Designing a minibinder against septicolysin

A lysine on one helix of the target, septicolysin, stood out at this site because three residues of the starting binder converged on it. All structures here were computed, as was every verdict on whether a replacement strengthened binding, weakened it or left it alone; nothing was measured.

Target sequence: MTLAEALMERAELKAKISAVSERIEDNILVQDNEAPGEDPKELLPELSSSIQRLRVLISQINRTNCITLIDGESLTDLIARRDCLMLEISSYKDFTETSRRSTDRARGSEIKIRPCIEVKELQKRLDTLSKELRELEVKLQRANWNTELIEG

Starting binder: MRRRRRSSASEEARKSFLKPAYSLFMLASKIYNKLDELAKAAGDDGEVNELIEEIKKQLDEIREAYREIREN

This is the structural model for those sequences.
Amino acid sequence: MTLAEALMERAELKAKISAVSERIEDNILVQDNEAPGEDPKELLPELSSSIQRLRVLISQINRTNCITLIDGESLTDLIARRDCLMLEISSYKDFTETSRRSTDRARGSEIKIRPCIEVKELQKRLDTLSKELRELEVKLQRANWNTELIEG
Amino acid sequence: MRRRRRSSASEEARKSFLKPAYSLFMLASKIYNKLDELAKAAGDDGEVNELIEEIKKQLDEIREAYREIREN
């Protein structure tokens, strides 16, 4: 299967495990003279099997990401760059909003408030980072569909 | 600002950045704790306790795989 399909299965397993876990939690304690609606002994094997599959899939995805190179960079390195770009973009969005609020809002104070960095400069940086993120996400998405999961 | 928009937006971005690994680590930890409660309720049921210990071992392996991300 492709790396993209493996990532989708990982997400599905997470949802299944969460749902089975909630069913077990709902049936841990019952009133003295009543059986649970579902038997935890029947649910535990399903949980165990799903977790075992997830553990194997996590290991395979991590290995595949580490050894797959795109233009000399591993998928692990590219993912780290994307995640750092996303964090930086979020920070610049917050800085830009703070700068706009201090520019637009009258405080009713006799003290004038101005930003130390112009909104226009912050926006230029944000545009550059956003372009870099889009290009990196396209590269990662393409790689996910073109990479075979290492299952062995 | 009063609506915590900045704090909420920054927190959402951070969660999105860490979401795959953090989400799986937190799920594994939650299930581990639920199994401790089930073990107390099961008492001396050997079959249930064996299943619980097997699952806990698998959950510990998942948590260890993501411990580096949590610490960083």

The binder's first helix lay against that lysine, Lys14, and continued past target Ser21 and Glu25. Its second helix followed the target from Lys41 to Ile58. Each mutant was made from the current lead, initially the starting design, and compared with it.

Mutant 1. P20V with K34I left predicted binding about unchanged, and neither was kept. In the first helix, Pro20 had only grazed target Arg10, and valine found no steady partner. Lys34 had formed a hydrogen bond to target Ser21 and a salt bridge with Glu25, whereas isoleucine packed against both and against Ile24. Binder Lys30 gained a salt bridge with target Glu22, but some packing was lost elsewhere, so the effects may have cancelled.

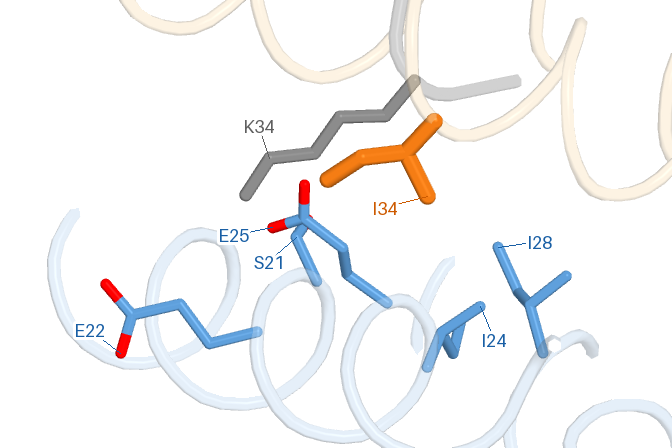
K34I beside target Ser21, Ile24 and Glu25, with the old side chain gray, the new one orange and target residues blue. In every panel, a dashed line is a polar contact in that particular model; only those that persist from model to model count as bonds in the text.

Mutant 2. Q58R with I62Y gave a poorer predicted binder. In the second helix, Gln58 had rested on target Ile51 and Gln52, and Ile62 on Leu54, Arg55 and Ile58. The mutant could not be placed reliably. Repulsion from target Arg55 or crowding by the tyrosine could have been responsible.

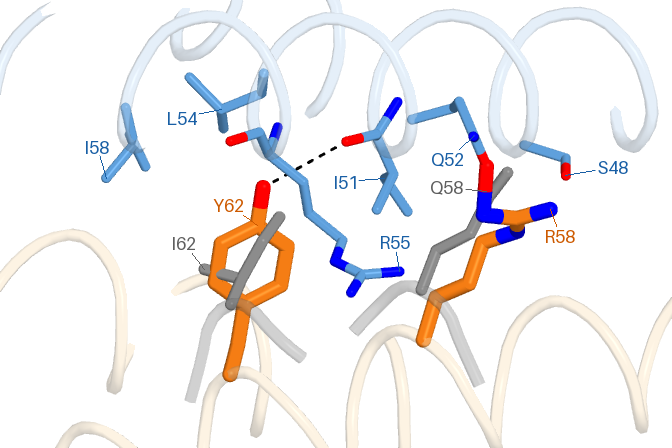
Q58R and I62Y with target Ile51, Gln52, Leu54, Arg55 and Ile58.

Mutant 3. E61S scored about level with the current lead. Glu61, in the second helix, had formed a salt bridge with target Arg55. Serine kept only the packing, while binder Gln58 gained a hydrogen bond to that arginine. The charge pair appeared dispensable.

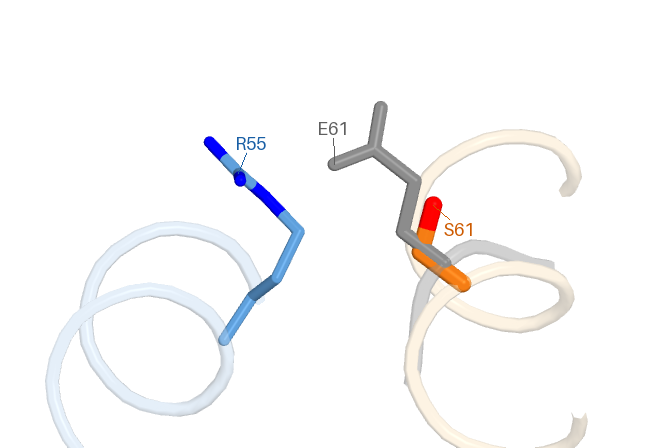
E61S beside target Arg55.

Mutant 4. With R6T and E61I, predicted binding was essentially unchanged. Position 6, early in the first helix, had no lasting target contact before or after. Ile61 lay against target Arg55 without the salt bridge, and binder Gln58 again supplied a hydrogen bond.

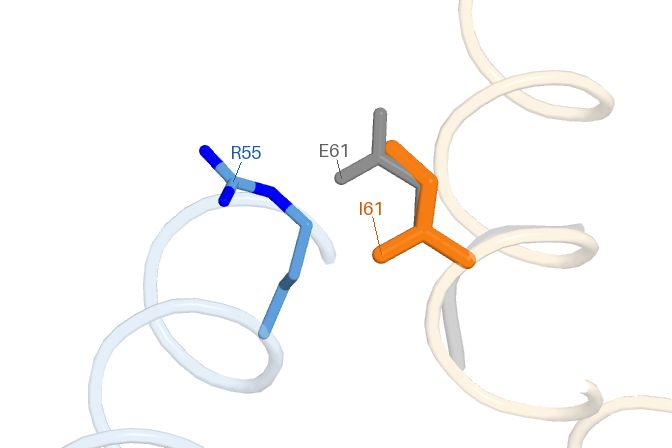
E61I next to target Arg55.

Mutant 5. S23Y sharply reduced predicted binding. Ser23, in the first helix, had formed a hydrogen bond to target Lys14, and with tyrosine no dependable complex emerged. Both side chains carry a hydroxyl, but the large ring probably could not fit where serine had.

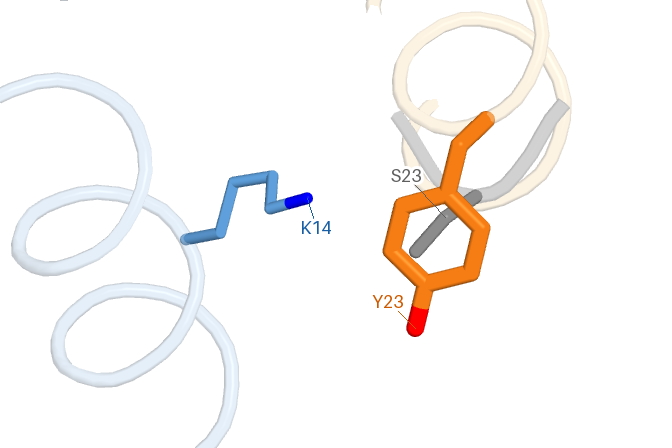
S23Y beside target Lys14.

Mutant 6. F17Y made little difference to predicted binding. Phe17, in the first helix, had touched target Asp83, and tyrosine reached Met86 as well. There seemed to be room for the added hydroxyl, but no reward for it.

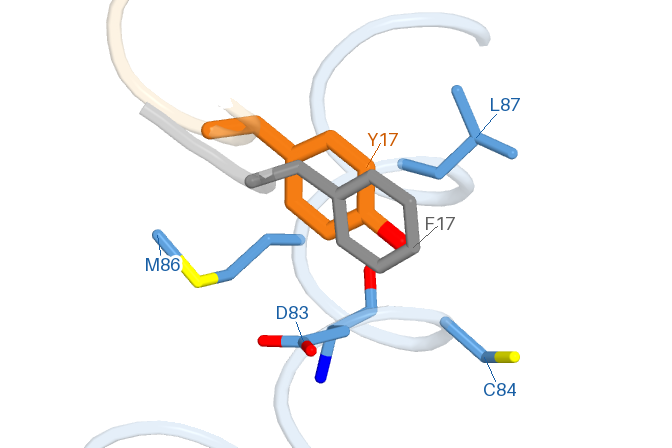
F17Y with target Asp83, Met86 and Leu87.

Mutant 7. R6Y with I55Y scored far below the current lead, and its placement was uncertain. Arg6 had lacked a steady partner, whereas Ile55, in the second helix, had sat against target Leu44 and Ser48. Crowding at position 55 was therefore the likelier cause, although neither replacement was tested alone.

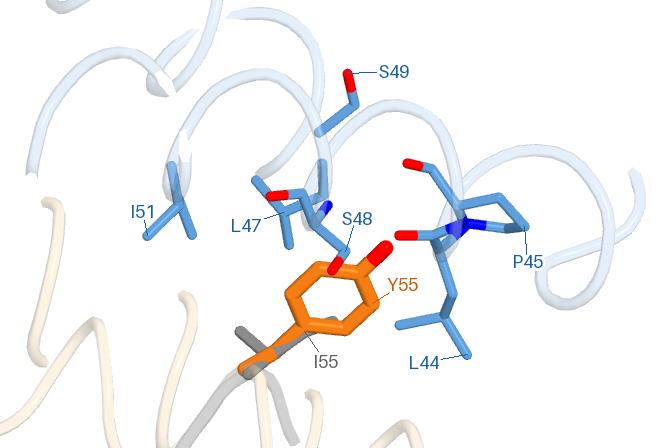
I55Y, laid onto the earlier design's pose, with target Leu44, Leu47, Ser48 and Ile51.

Mutant 8. R5D with E61Y left predicted binding much as it was. Position 5, in the N-terminal loop, made no steady contact with either charge. Tyr61 gave up the salt bridge but still leaned on target Arg55, and the binder shifted on the target.

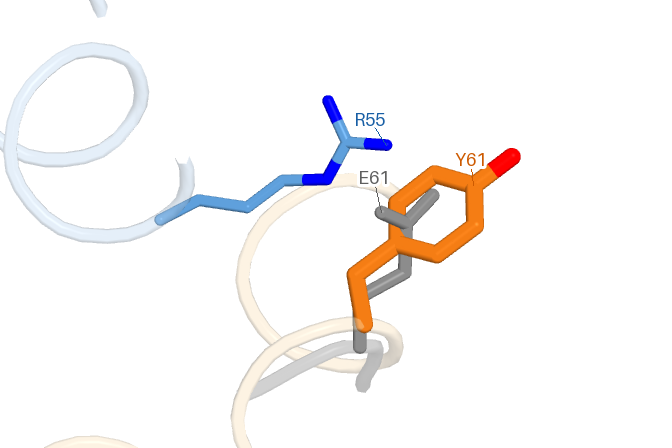
E61Y beside target Arg55.

Mutant 9. V48F with Y66F produced a comparable predicted binder. In the second helix, Phe48 kept valine's contact with target Lys41 and added Leu44. Phe66 met target Ile58 as tyrosine had, suggesting that this contact did not need the hydroxyl.

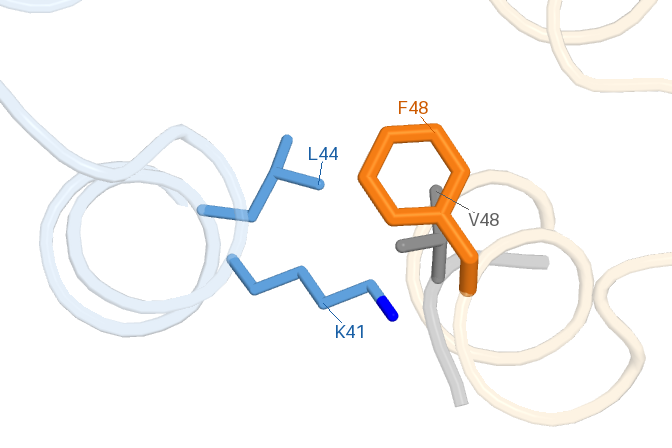
V48F with target Lys41 and Leu44.

Mutant 10. L27N was a far poorer predicted binder. Leu27, in the first helix, had nestled among target Lys14, Ile17 and Ser18, and the mutant found no convincing position. Asparagine is close to leucine in size, but its polar amide was probably a poor match for Ile17 and the hydrocarbon stem of Lys14.

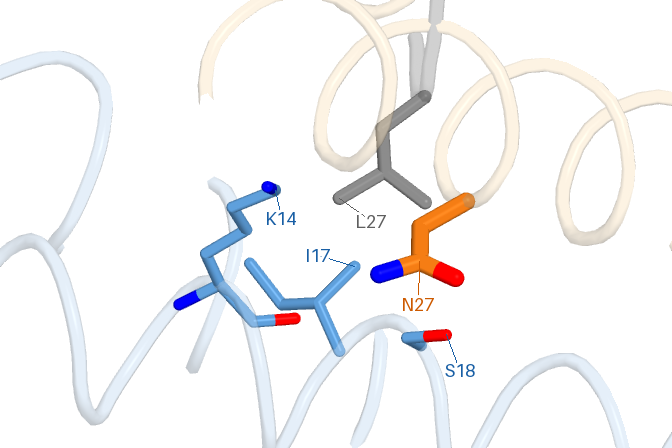
L27N, laid onto the earlier design's pose, with target Lys14, Ile17 and Ser18.

Mutant 11. R5K scored about the same as the current lead. Neither side chain engaged the target steadily from this loop position. Binder Lys34 lost its hydrogen bond to target Ser21 at no evident cost.

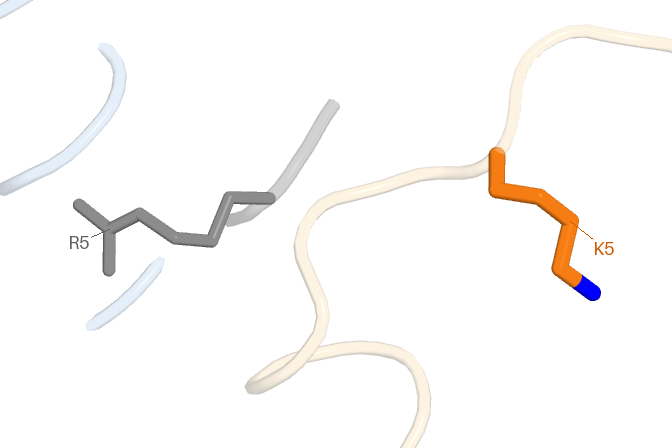
R5K, with the old binder laid onto the new pose and no target residue near enough to draw.

Mutant 12. After R5Q and E61H, predicted binding held steady. Position 5 still had no regular partner, and His61 packed against target Arg55 without glutamate's salt bridge. Binder Leu24 also gained a contact with target Leu54, as it had in mutant 9.

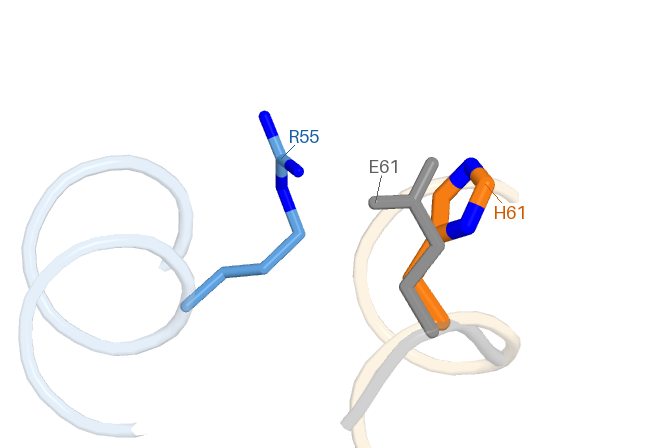
E61H next to target Arg55.

Mutant 13. E61F left predicted binding about unchanged. The ring rested on target Arg55 in place of the salt bridge, and binder Gln58 hydrogen-bonded to that arginine. Small, branched and aromatic side chains had now all been tolerated here, though none was kept.

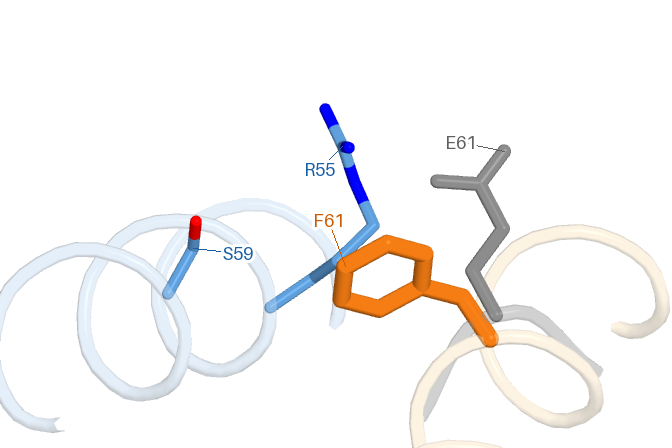
E61F with target Arg55 and Ser59.

Mutant 14. L27A greatly reduced predicted binding and left no trustworthy model of the complex. A methyl group presumably could not fill the space leucine had occupied among target Lys14, Ile17 and Ser18. Together with L27N, this suggested a need for both bulk and nonpolar character.

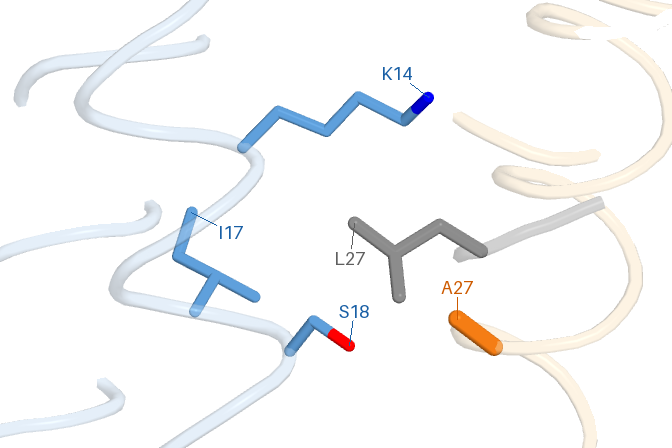
L27A, laid onto the earlier design's pose, with target Lys14, Ile17 and Ser18.

Mutant 15. L24F was a far better predicted binder and became the current lead. Leu24, in the first helix, had touched target Arg10, Lys14 and Ile58, whereas phenylalanine settled on Leu54. Binder Phe17 also gained target Leu87, and binder Ile69 gained target Asn62. Leucine had reached Leu54 in mutants 9 and 12 without benefit, so the gain may have come from the larger ring filling this nonpolar space more fully.

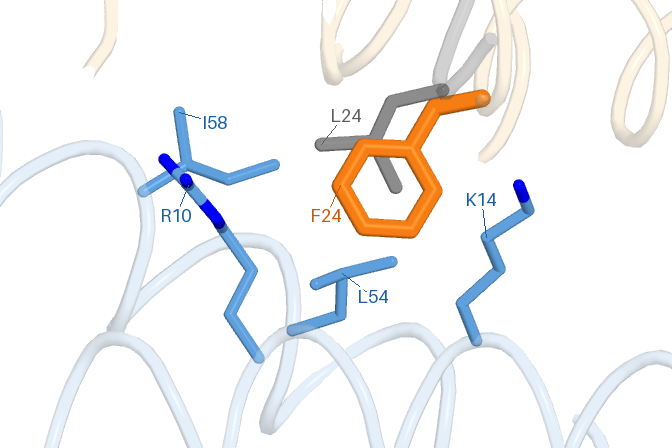
L24F among target Arg10, Lys14, Leu54 and Ile58.

Mutant 16. K34I with A65E improved predicted binding, and both joined L24F in the current lead. Ile34 traded lysine's salt bridge with target Glu25 for packing across Ser21, Ile24 and Glu25, and binder Lys30 again paired with target Glu22. In the second helix, Ala65 had made no steady contact, but the longer glutamate reached target Ser59 and hydrogen-bonded to it. K34I had been neutral alongside P20V, but that was a different background, so neither replacement could take sole credit.

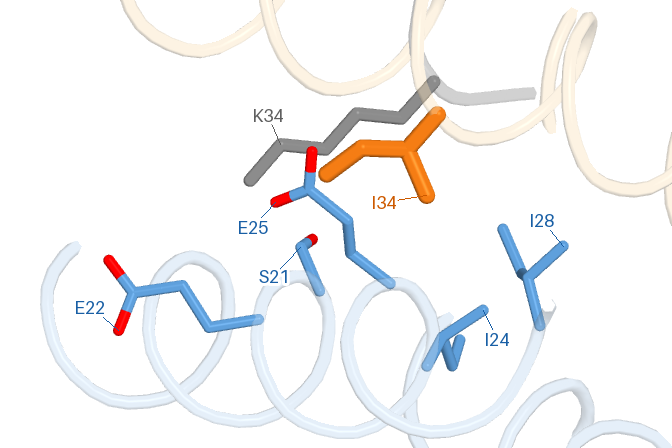
K34I with target Ser21, Glu22, Ile24 and Glu25.

Mutant 17. L27V with L59K scored far below the current lead and gave no reliable binding arrangement. Valine offered less reach than Leu27 toward target Lys14, Ile17 and Ser18. In the second helix, lysine put a charge where Leu59 had met target Ile51. Either replacement could have spoiled the nonpolar packing.

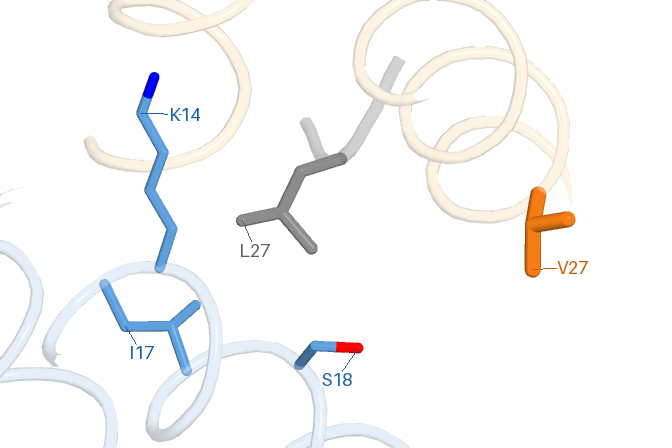
L27V, laid onto the earlier design's pose, with target Lys14, Ile17 and Ser18.

Mutant 18. K30I made a much poorer predicted binder. Lys30, in the first helix, had formed a salt bridge with target Glu22, and isoleucine held no steady contact. New salt bridges joined binder Arg70 to target Asp83 and binder Glu71 to target Lys14, suggesting a rearranged complex. Lys30 may have helped to set the binder's orientation.

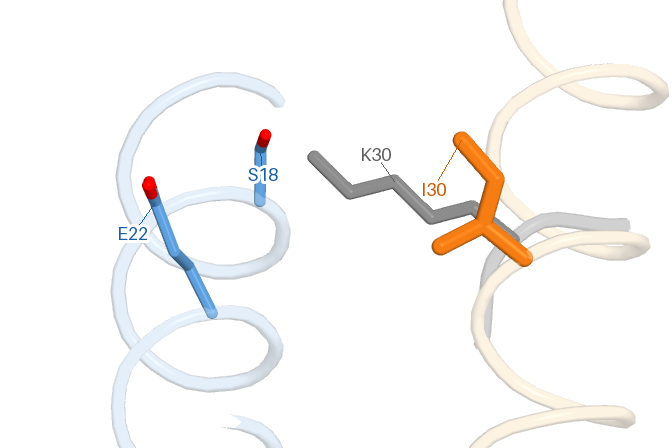
K30I with target Ser18 and Glu22.

The best design overall was mutant 16, carrying L24F, K34I and A65E. It was a far better predicted binder than the start, with a confidently modelled interface.

Final binder: MRRRRRSSASEEARKSFLKPAYSFFMLASKIYNILDELAKAAGDDGEVNELIEEIKKQLDEIREEYREIREN

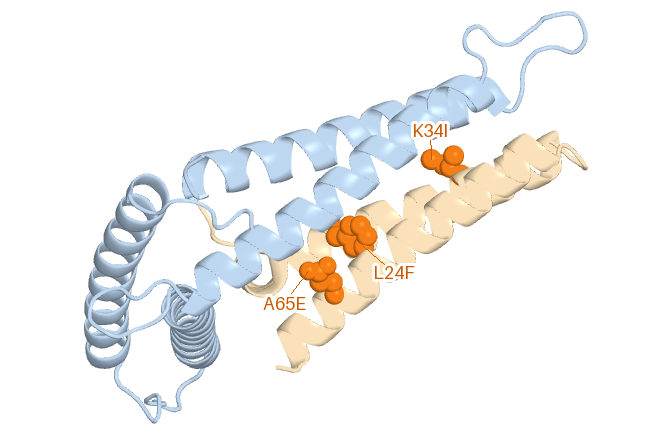
The whole final complex, with the target pale blue, the binder pale orange and side chains that differ from the start as orange spheres.

Against this target, the predictions favored a nonpolar core bordered by polar contacts. On the binder's first helix, that meant an aromatic Phe24 against target Leu54, a full-sized hydrophobic Leu27 against target Ile17, a small Ser23, and a positive Lys30 opposite target Glu22. Nonpolar Ile34 near target Ile24 and hydrogen-bonding Glu65 at target Ser59 were favored as a pair. On the second helix, aliphatic Ile55, Leu59 and Ile62 covered the target's Leu44, Ile51 and Leu54 and seemed best retained, although each was changed only alongside another residue.

Binder positions 5 and 61 tolerated varied chemistry without gain. The predictions argued against a large ring at 23, a small or polar residue at 27, and a nonpolar replacement at 30. Less certainly, they disfavored tyrosine at 55 or 62 and positive charge at 58 or 59.